The target is the toxin CcdB, from Alphaproteobacteria: MAALDIHANPEPRTRGAMPYVIELQANLLSDLNTRLVAPLAPARLYKGAIPHLNPVIDIAGEPHVLLTHQMAALPARLFAAPPVANAEEHRYEIVAAVDFLVTGI
The starting binder is a nanobody, numbered here straight along its chain: QVQLVESGGGSVQAGGSLRLSCAASGTTSNIHAMGWFRQAPGKEREGVAALFKGFDRTYYADSVKGRFTVSLDNAKNTVYLQMNSLKPEDTALYYCAALDGIVDPAYFEKYVDYWGQGTQVTVSA

Co-folded model of the target and the binder:
């Protein structure tokens, strides 16, 4: 399972507002029973995106805001289905957003 | 367009309870945040409680935690505020608020799109 895989949000209660989550965890750590994820909200609906922290990721031609500051660990079993997309083309922006969240730089 | 109609305000003695309702009508499909604000005479409006469907979270002001509960009936597009153990300092005009879209809870007040007209709550000593 590659880092930056995008899945349908497994939580029904939030799926309407945040249809996708992205895996931020490296493949090297895939034996762990959790996955660190962050949600993606449609850019047309999301208000107050923070520059640098909340980059825009295209999913099937629709822009989404990455809510880096809303990371959560979820059980790995929730990601058995194939991903719907992968965010490799945005890797630099995503890594920079995580670095900013953690270090402030 | 969304319209918000509050009800349930009134007068009660300290220690009593009230339940406020706010019915949302119109084009409500993108409403992902709803909540309650209050304004006492001579004071600035302050947030009381809010529910953020996009984050499956609720928020409460420190002054009301443990006494007030916000809840939502999705089928009726109605948000409720159950107010228990009321104090004279809870006396205020209570406003329902809604946001068309998704917002981080910290920014809710800044981006509110729709306000109700308010319902008065008066708590006597």
């Amino acid at each position: 399972m590659a880092a930056l895989d995008i899945h349908a949000n497994p939580e029904p209660r939030t799926r309407g507002a945040m249809p996708y989550v992205i895996e931020l965890q490296a493949n090297l750590l895939s034996d762990l029973n959790t996955r660190l994820v962050a949600p993606l909200a449609p850019a047309r609906l999301y208000k107050g995106a923070i520059p640098h922290l909340n980059p825009v990721i295209d999913i099937a031609g629709e822009p989404h805001v990455l809510l880096t500051h809303q990371m959560a660990a979820l059980p790995a079993r929730l990601f058995a289905a194939p991903p719907v997309a992968n965010a490799e083309e945005h890797r630099y922006e995503i890594v920079a957003a995580v670095d900013f969240l953690v270090t402030g730089i | 367009q969304v319209q918000l109609v509050e009800s349930g305000g009134g007068s009660v003695q300290a220690g009593g309870s009230l339940r406020l309702s706010c019915a949302a009508s119109g084009t409500t499909s993108n409403i992902h945040a709803m909540g309650w604000f209050r304004q006492a005479p001579g004071k600035e409006r302050e947030g009381v409680a809010a529910l953020f469907k996009g984050f499956d979270r609720t928020y409460y002001a420190d002054s009301v935690k443990g006494r007030f509960t916000v809840s939502l009936d999705n089928a009726k597009n109605t948000v409720y505020l159950q107010m228990n153990s009321l104090k004279p300092e809870d006396t205020a005009l209570y406003y329902c608020a809604a946001l068309d879209g998704i917002v981080d809870p910290a920014y809710f007040e800044k981006y509110v799109d729709y306000w109700g007209q308010g319902t008065q709550v008066t708590v006597s000593a």
Everything said below about structure or binding is computed; none of it has been measured.

## H to V at position 32

The first mutation is H to V at position 32, in the binder's first loop (CDR1). In the starting design, H32 rests against A17 of the target, a small residue in a helix.

Per the model, binding after H32V, relative to the starting design, moves sharply downward. The prediction no longer settles on a trustworthy way for the two proteins to dock, so V32 has no contacts worth reading. Valine is smaller than histidine and has no ring, so it probably covers A17 less well. The starting design remains the current lead.

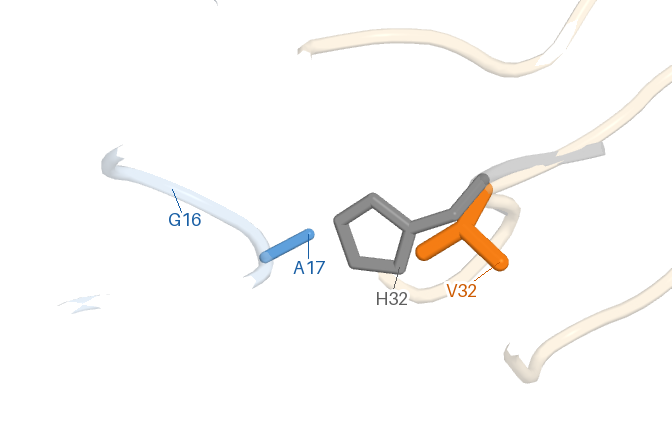
The H32V mutation laid onto the earlier design's pose, with the old side chain in gray, the new one in orange, and target residues G16 and A17 in blue. Each close-up shows one of several predicted models, with close polar atoms joined by dashes; the text follows the consensus of the predictions, so the two can differ.

## I to F at position 102

I102 sits in the middle of the long third loop (CDR3). It packs on the target's A17, L45 and Y46, while its backbone hydrogen-bonds with the backbone of L45 and K47. This mutant replaces I with F.

Put simply, I102F is predicted to make this binder stick to the target much less tightly. The model can't place the mutant with any confidence, so F102's contacts are unknown. Both side chains are greasy, which points to size: the larger phenylalanine ring may not fit where isoleucine did. The current lead is unchanged.

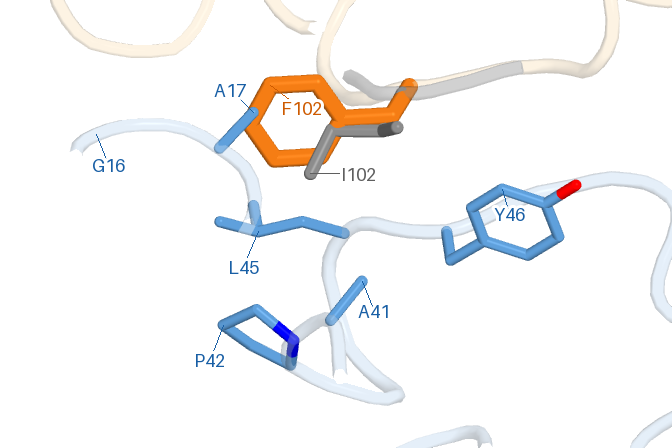
The I102F mutation, with target residues G16, A17, A41, P42, L45 and Y46.

## G to V at position 101

Next door in CDR3 is G101, which has no side chain and only grazes the target's L45. The mutation is G to V at position 101.

It seems that G101V, when placed in the current lead, is strongly unfavorable to predicted binding. Again the docked arrangement becomes too uncertain to interpret. Valine adds bulk at a spot that had none, and there may be little room for it so close to the target. The current lead stays in place.

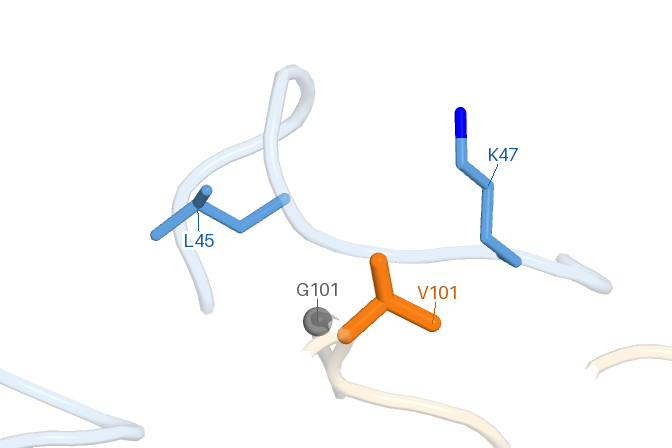
The G101V mutation, with target residues L45 and K47.

## D to F at position 113

D113 lies near the end of CDR3. Its negative charge pairs with the positive charge of the target's K47 in a salt bridge. This mutant has F at position 113.

Per the model, binding after D113F, relative to the current lead, moves far downward. No reliable complex emerges from the prediction. Phenylalanine is uncharged, so it can't replace the salt bridge to K47, and that loss is a likely part of the problem. The current lead holds.

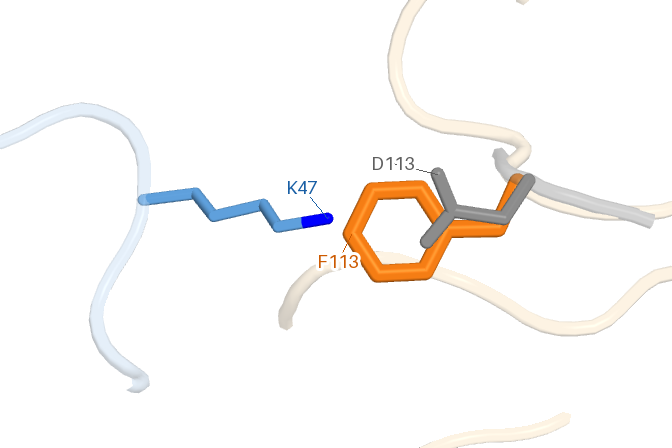
The D113F mutation laid onto the earlier design's pose, with target residue K47.

## F to K at position 55

F55, in the second loop (CDR2), packs on the target's M18, L67 and Q70. The mutation here is F to K at position 55, trading a greasy ring for a flexible, positively charged chain.

Put simply, F55K is predicted to make this binder stick to the target much less tightly. The model loses its grip on how the partners fit together. M18 and L67 are both hydrophobic, and a charged lysine is likely a poor partner for them. The mutation isn't kept.

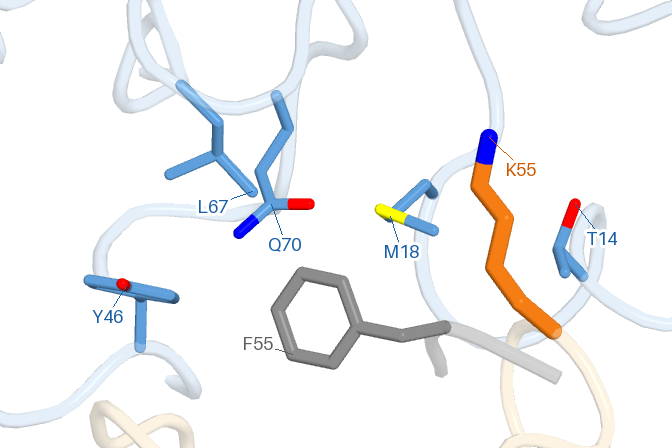
The F55K mutation laid onto the earlier design's pose, with target residues T14, M18, Y46, L67 and Q70.

## D to W at position 113

Position 113 comes up again, this time with D to W. The residue being replaced is still the aspartate that forms a salt bridge with the target's K47.

It seems that D113W, when placed in the current lead, is strongly unfavorable to predicted binding. As with phenylalanine at this position, the computed complex is too unsure to give contacts. Tryptophan is also large, aromatic and uncharged, so the same inference applies: K47 probably needs a negative partner here. The current lead is unchanged.

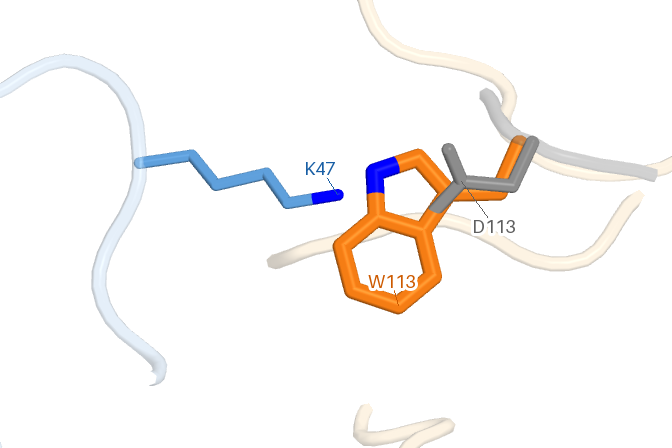
The D113W mutation laid onto the earlier design's pose, with target residue K47.

## Y to R at position 111

Y111, also in CDR3, packs on the target's K47 and G48. The mutation is Y to R at position 111, which swaps an aromatic ring for a long, positively charged side chain.

Per the model, binding after Y111R, relative to the current lead, moves steeply downward. The prediction offers no dependable placement for the mutant. Arginine removes the ring and brings a positive charge close to K47, which is positive too, so repulsion is a plausible cause. The current lead carries on without it.

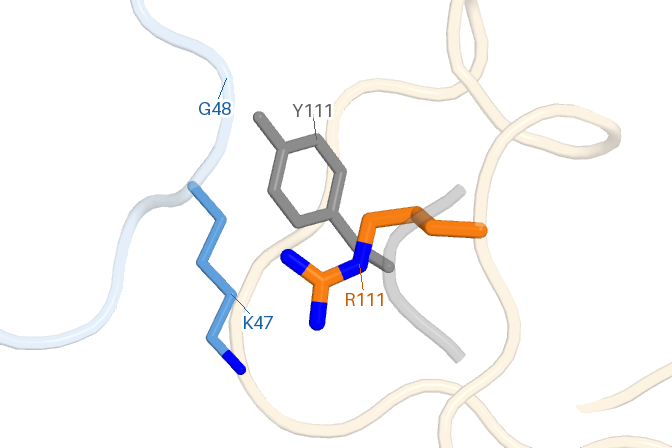
The Y111R mutation, with target residues K47 and G48.

## L to V at position 99

L99 stands at the start of CDR3 and makes only glancing contact with the target's K47. This mutant has V at position 99, another greasy residue but a shorter one.

Put simply, L99V is predicted to make this binder stick to the target more tightly. V99 now packs properly on K47. The smaller side chain may simply sit better in this spot. L99V is carried forward, and the mutant becomes the current lead.

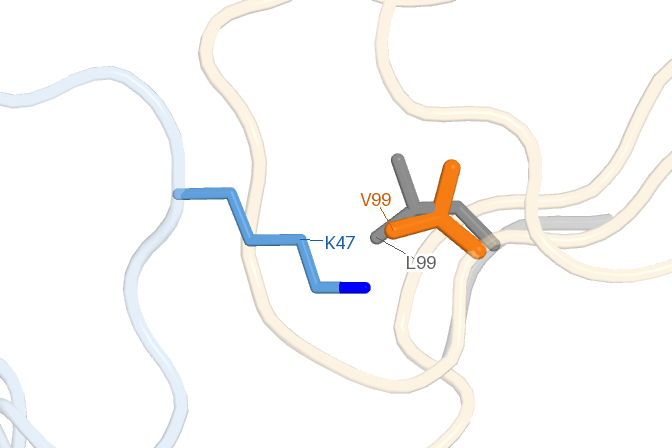
The L99V mutation, with target residue K47.

## Y to F at position 111

Back at position 111, the mutation is now Y to F. It keeps the aromatic ring and removes only the hydroxyl group. In the current lead, Y111 packs on the target's K47 and G48.

It seems that Y111F, when placed in the current lead, is inconsequential for predicted binding. F111 packs on the same two target residues. That suggests the ring does the work here and the hydroxyl adds little. With no gain to bank, the current lead keeps its tyrosine.

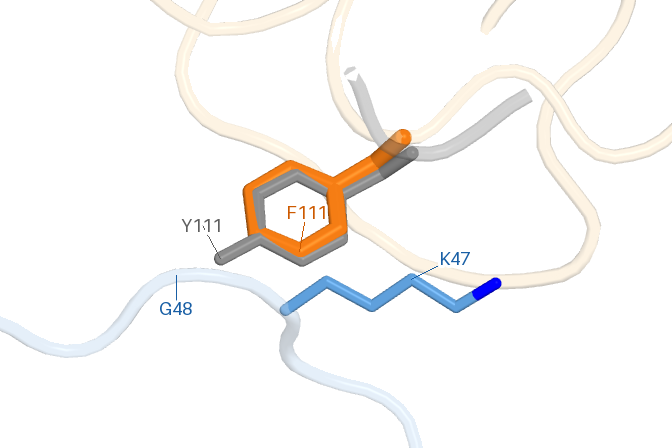
The Y111F mutation, with target residues K47 and G48.

## G to M at position 101

This mutation is G to M at position 101, where the binder's glycine skims the target's L45. Methionine is longer and more flexible than the valine tried here earlier.

Per the model, binding after G101M, relative to the current lead, moves far downward. The mutant's docking can't be pinned down. Valine and methionine differ in shape, yet both fare badly, which fits the idea that this position has little space for a side chain. The glycine stays.

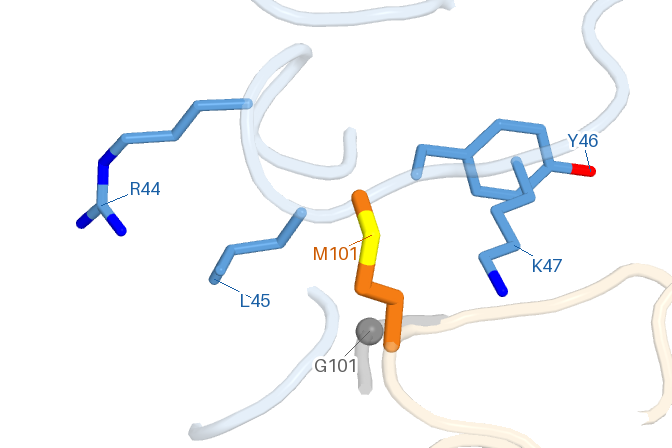
The G101M mutation, with target residues R44, L45, Y46 and K47.

## G to F at position 54

G54 is in CDR2, just before F55, and comes only lightly into contact with the target's T14, A17 and M18. The mutation is G to F at position 54, putting a large ring where there was no side chain.

Put simply, G54F is predicted to make this binder stick to the target much less tightly. This time there are contacts to read. F54 packs on A17, and the binder's Y107 picks up packing on the target's I50. But N30 no longer packs on L45, nor H32 on A17. The bulky ring seems to gain its own contact at the expense of CDR1. The mutation is dropped.

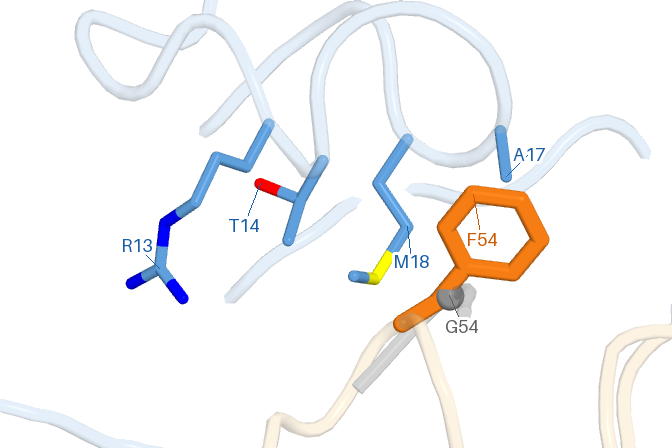
The G54F mutation, with target residues R13, T14, A17 and M18.

## K to Q at position 53

K53, also in CDR2, reaches only the fringe of the target's R13 and T14. This mutant has Q at position 53, similar in polarity but without the positive charge.

It seems that K53Q, when placed in the current lead, is favorable to predicted binding. Q53 itself touches the target no more than lysine did. The one new contact is elsewhere, where the binder's V103 packs on K47. A likely reason is charge: lysine and the target's R13 are both positive, and glutamine removes that repulsion. K53Q joins L99V in the current lead.

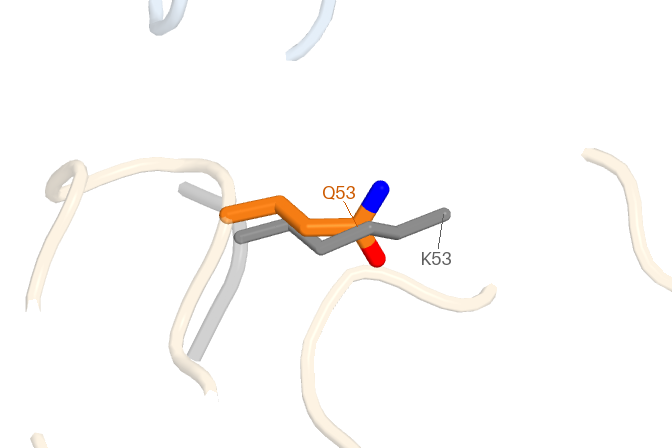
The K53Q mutation, at a position with no target residue close enough to be drawn.

## A to G at position 106

A106 is in CDR3 but has no lasting contact with the target. The mutation is A to G at position 106, which removes the last bit of side chain.

Per the model, binding after A106G, relative to the current lead, moves upward. G106 still doesn't touch the target. The differences are nearby in the loop: the binder's D104 now packs on and hydrogen-bonds to the target's Y46, while V103 gives up its packing on K47. Glycine is more flexible than alanine, so the loop may be freer to adjust. The current lead now carries L99V, K53Q and A106G.

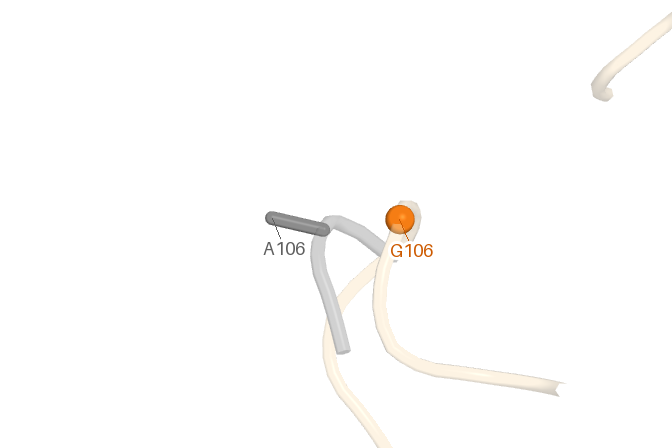
The A106G mutation, at a position with no target residue close enough to be drawn.

## Y to F at position 111, in the newer lead

The Y to F mutation at position 111 returns, now in a changed background. In the current lead, Y111 packs on the target's K47 but no longer on G48.

Put simply, Y111F is predicted to make this binder stick to the target just as before. F111 packs on both K47 and G48, though the extra contact brings no visible benefit. The result again suggests that the hydroxyl matters little. The current lead is unchanged.

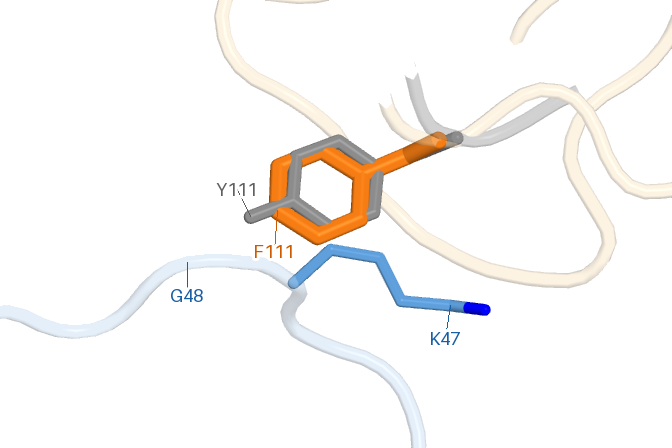
The Y111F mutation in the newer lead, with target residues K47 and G48.

## I to V at position 102

In the current lead, I102 packs on the target's A17, M18, L45 and Y46, and its backbone still hydrogen-bonds with the backbone of L45 and K47. This mutant has V at position 102, a slightly smaller side chain of the same greasy kind.

It seems that I102V, when placed in the current lead, is unfavorable to predicted binding. The backbone bonds survive, and V102 still packs on A17 and Y46, but the packing on M18 and L45 is gone. Valine is probably too small to cover the whole patch. Isoleucine stays.

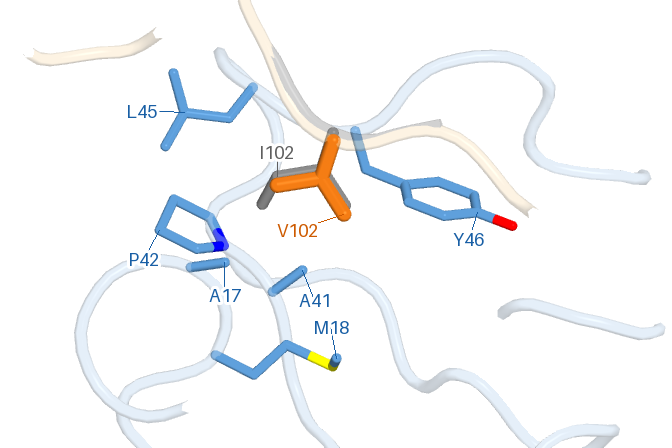
The I102V mutation, with target residues A17, M18, A41, P42, L45 and Y46.

## Q to L at position 53

The mutation is Q to L at position 53, so a polar side chain gives way to a greasy one of similar size. In the current lead, Q53 lies at the edge of the target's R13 and T14.

Per the model, binding after Q53L, relative to the current lead, moves neither up nor down. L53 has the same faint contact with R13 and T14. Glutamine and leucine are both uncharged, so this fits the idea that losing lysine's charge is what counted here. The current lead keeps Q53.

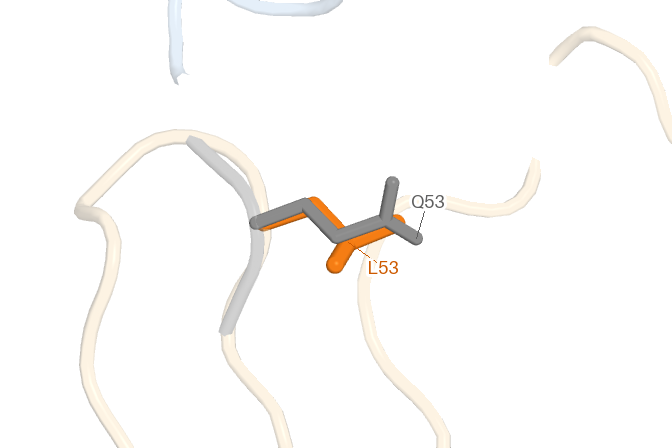
The Q53L mutation, at a position with no target residue close enough to be drawn.

## V to L at position 99

This mutation restores the starting residue at position 99, V to L, while K53Q and A106G stay in place. In the current lead, V99 packs on the target's K47.

Put simply, V99L is predicted to make this binder stick to the target less tightly. L99 still packs on K47, so its own contact doesn't explain the drop. Its neighbors may: D100 loses its backbone hydrogen bond to K47, D104 its packing on Y46, and D113 its salt bridge with K47. The larger leucine may push the loop out of its best position. Valine is retained.

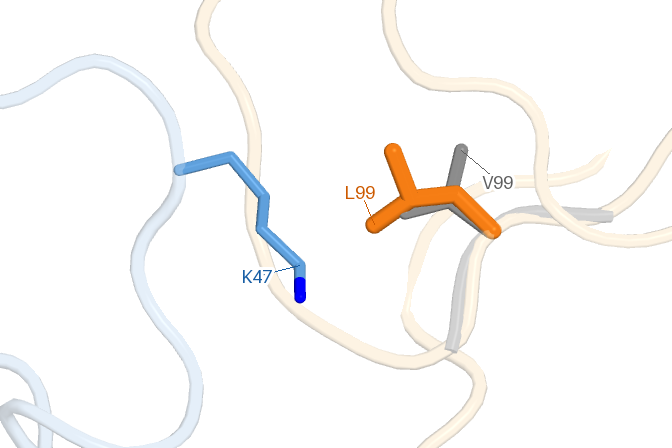
The V99L mutation, with target residue K47.

## Y to P at position 111

The mutation is now Y to P at position 111, replacing the aromatic side chain that packs on the target's K47 with a small, rigid one.

It seems that Y111P, when placed in the current lead, is strongly unfavorable to predicted binding. P111 keeps no steady contact with the target. Nearby, the binder's D104 gains a hydrogen bond to Q70 but stops packing on Y46. Proline has no aromatic ring to lay against K47, which probably accounts for part of the loss. The current lead stands.

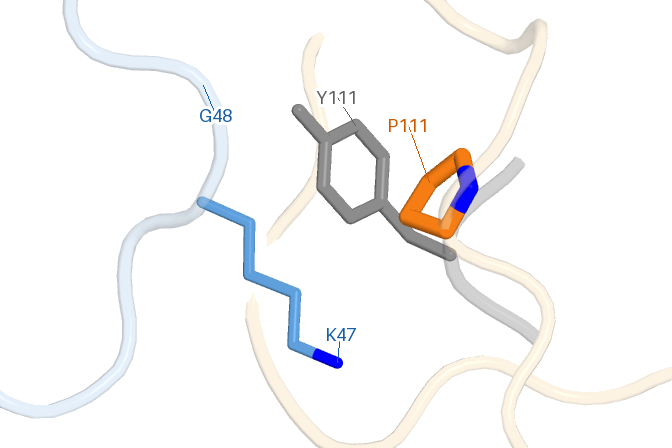
The Y111P mutation, with target residues K47 and G48.

## D to S at position 100

D100 makes a hydrogen bond to the target's K47 through its backbone, not its side chain. This mutant has S at position 100, smaller and uncharged.

Per the model, binding after D100S, relative to the current lead, moves downward. S100 keeps the backbone bond, but the binder's D104 no longer packs on Y46. Losing a negative charge close to the positive K47 may also contribute. The mutation isn't adopted.

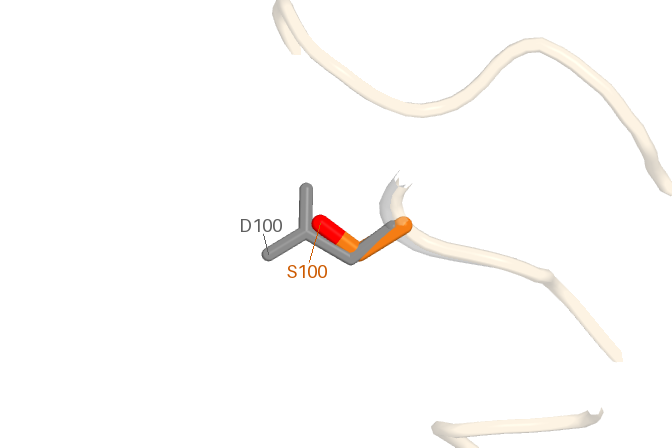
The D100S mutation, at a position with no target residue close enough to be drawn.

## The final design

The best design is the A106G mutant, which differs from the start by L99V, K53Q and A106G. It is predicted to bind far better than the starting nanobody, in a pose the model holds with confidence: QVQLVESGGGSVQAGGSLRLSCAASGTTSNIHAMGWFRQAPGKEREGVAALFQGFDRTYYADSVKGRFTVSLDNAKNTVYLQMNSLKPEDTALYYCAAVDGIVDPGYFEKYVDYWGQGTQVTVSA

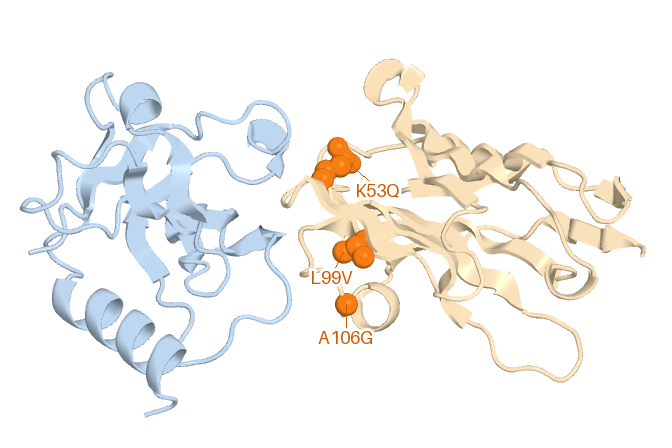
The whole final complex, with the target in pale blue, the binder in pale orange, and the side chains that differ from the start shown as orange spheres.

## What this target wants from a binder

The predictions favor a CDR3 built around the target's K47. Position 113 should carry a negative charge to pair with it, since two large uncharged rings both do badly there. Position 111 wants an aromatic ring; tyrosine and phenylalanine are interchangeable, while arginine and proline are poor. Position 99 prefers valine to leucine, in two different backgrounds. Aspartate beats serine at position 100, though the backbone bond survives either way.

Position 102 needs a greasy side chain of isoleucine's size to cover A17, M18, L45 and Y46. Valine falls short, and phenylalanine is worse still. Beside it, position 101 is best left as glycine.

In the other loops, the favored choices are phenylalanine at 55, against M18 and L67, and histidine at 32, against A17, though each was tested with only one replacement. Glycine at 54 leaves CDR1 room to make its contacts. Near R13, position 53 does better without a positive charge, and D56 already forms a salt bridge with that arginine, though position 56 was never varied.

The main things to avoid are added bulk at the two glycines, positive charge near K47 or R13, and the loss of the negative charge that holds K47. A106G adds a more tentative lesson: a residue that never touches the target can still matter, perhaps by letting its loop settle differently.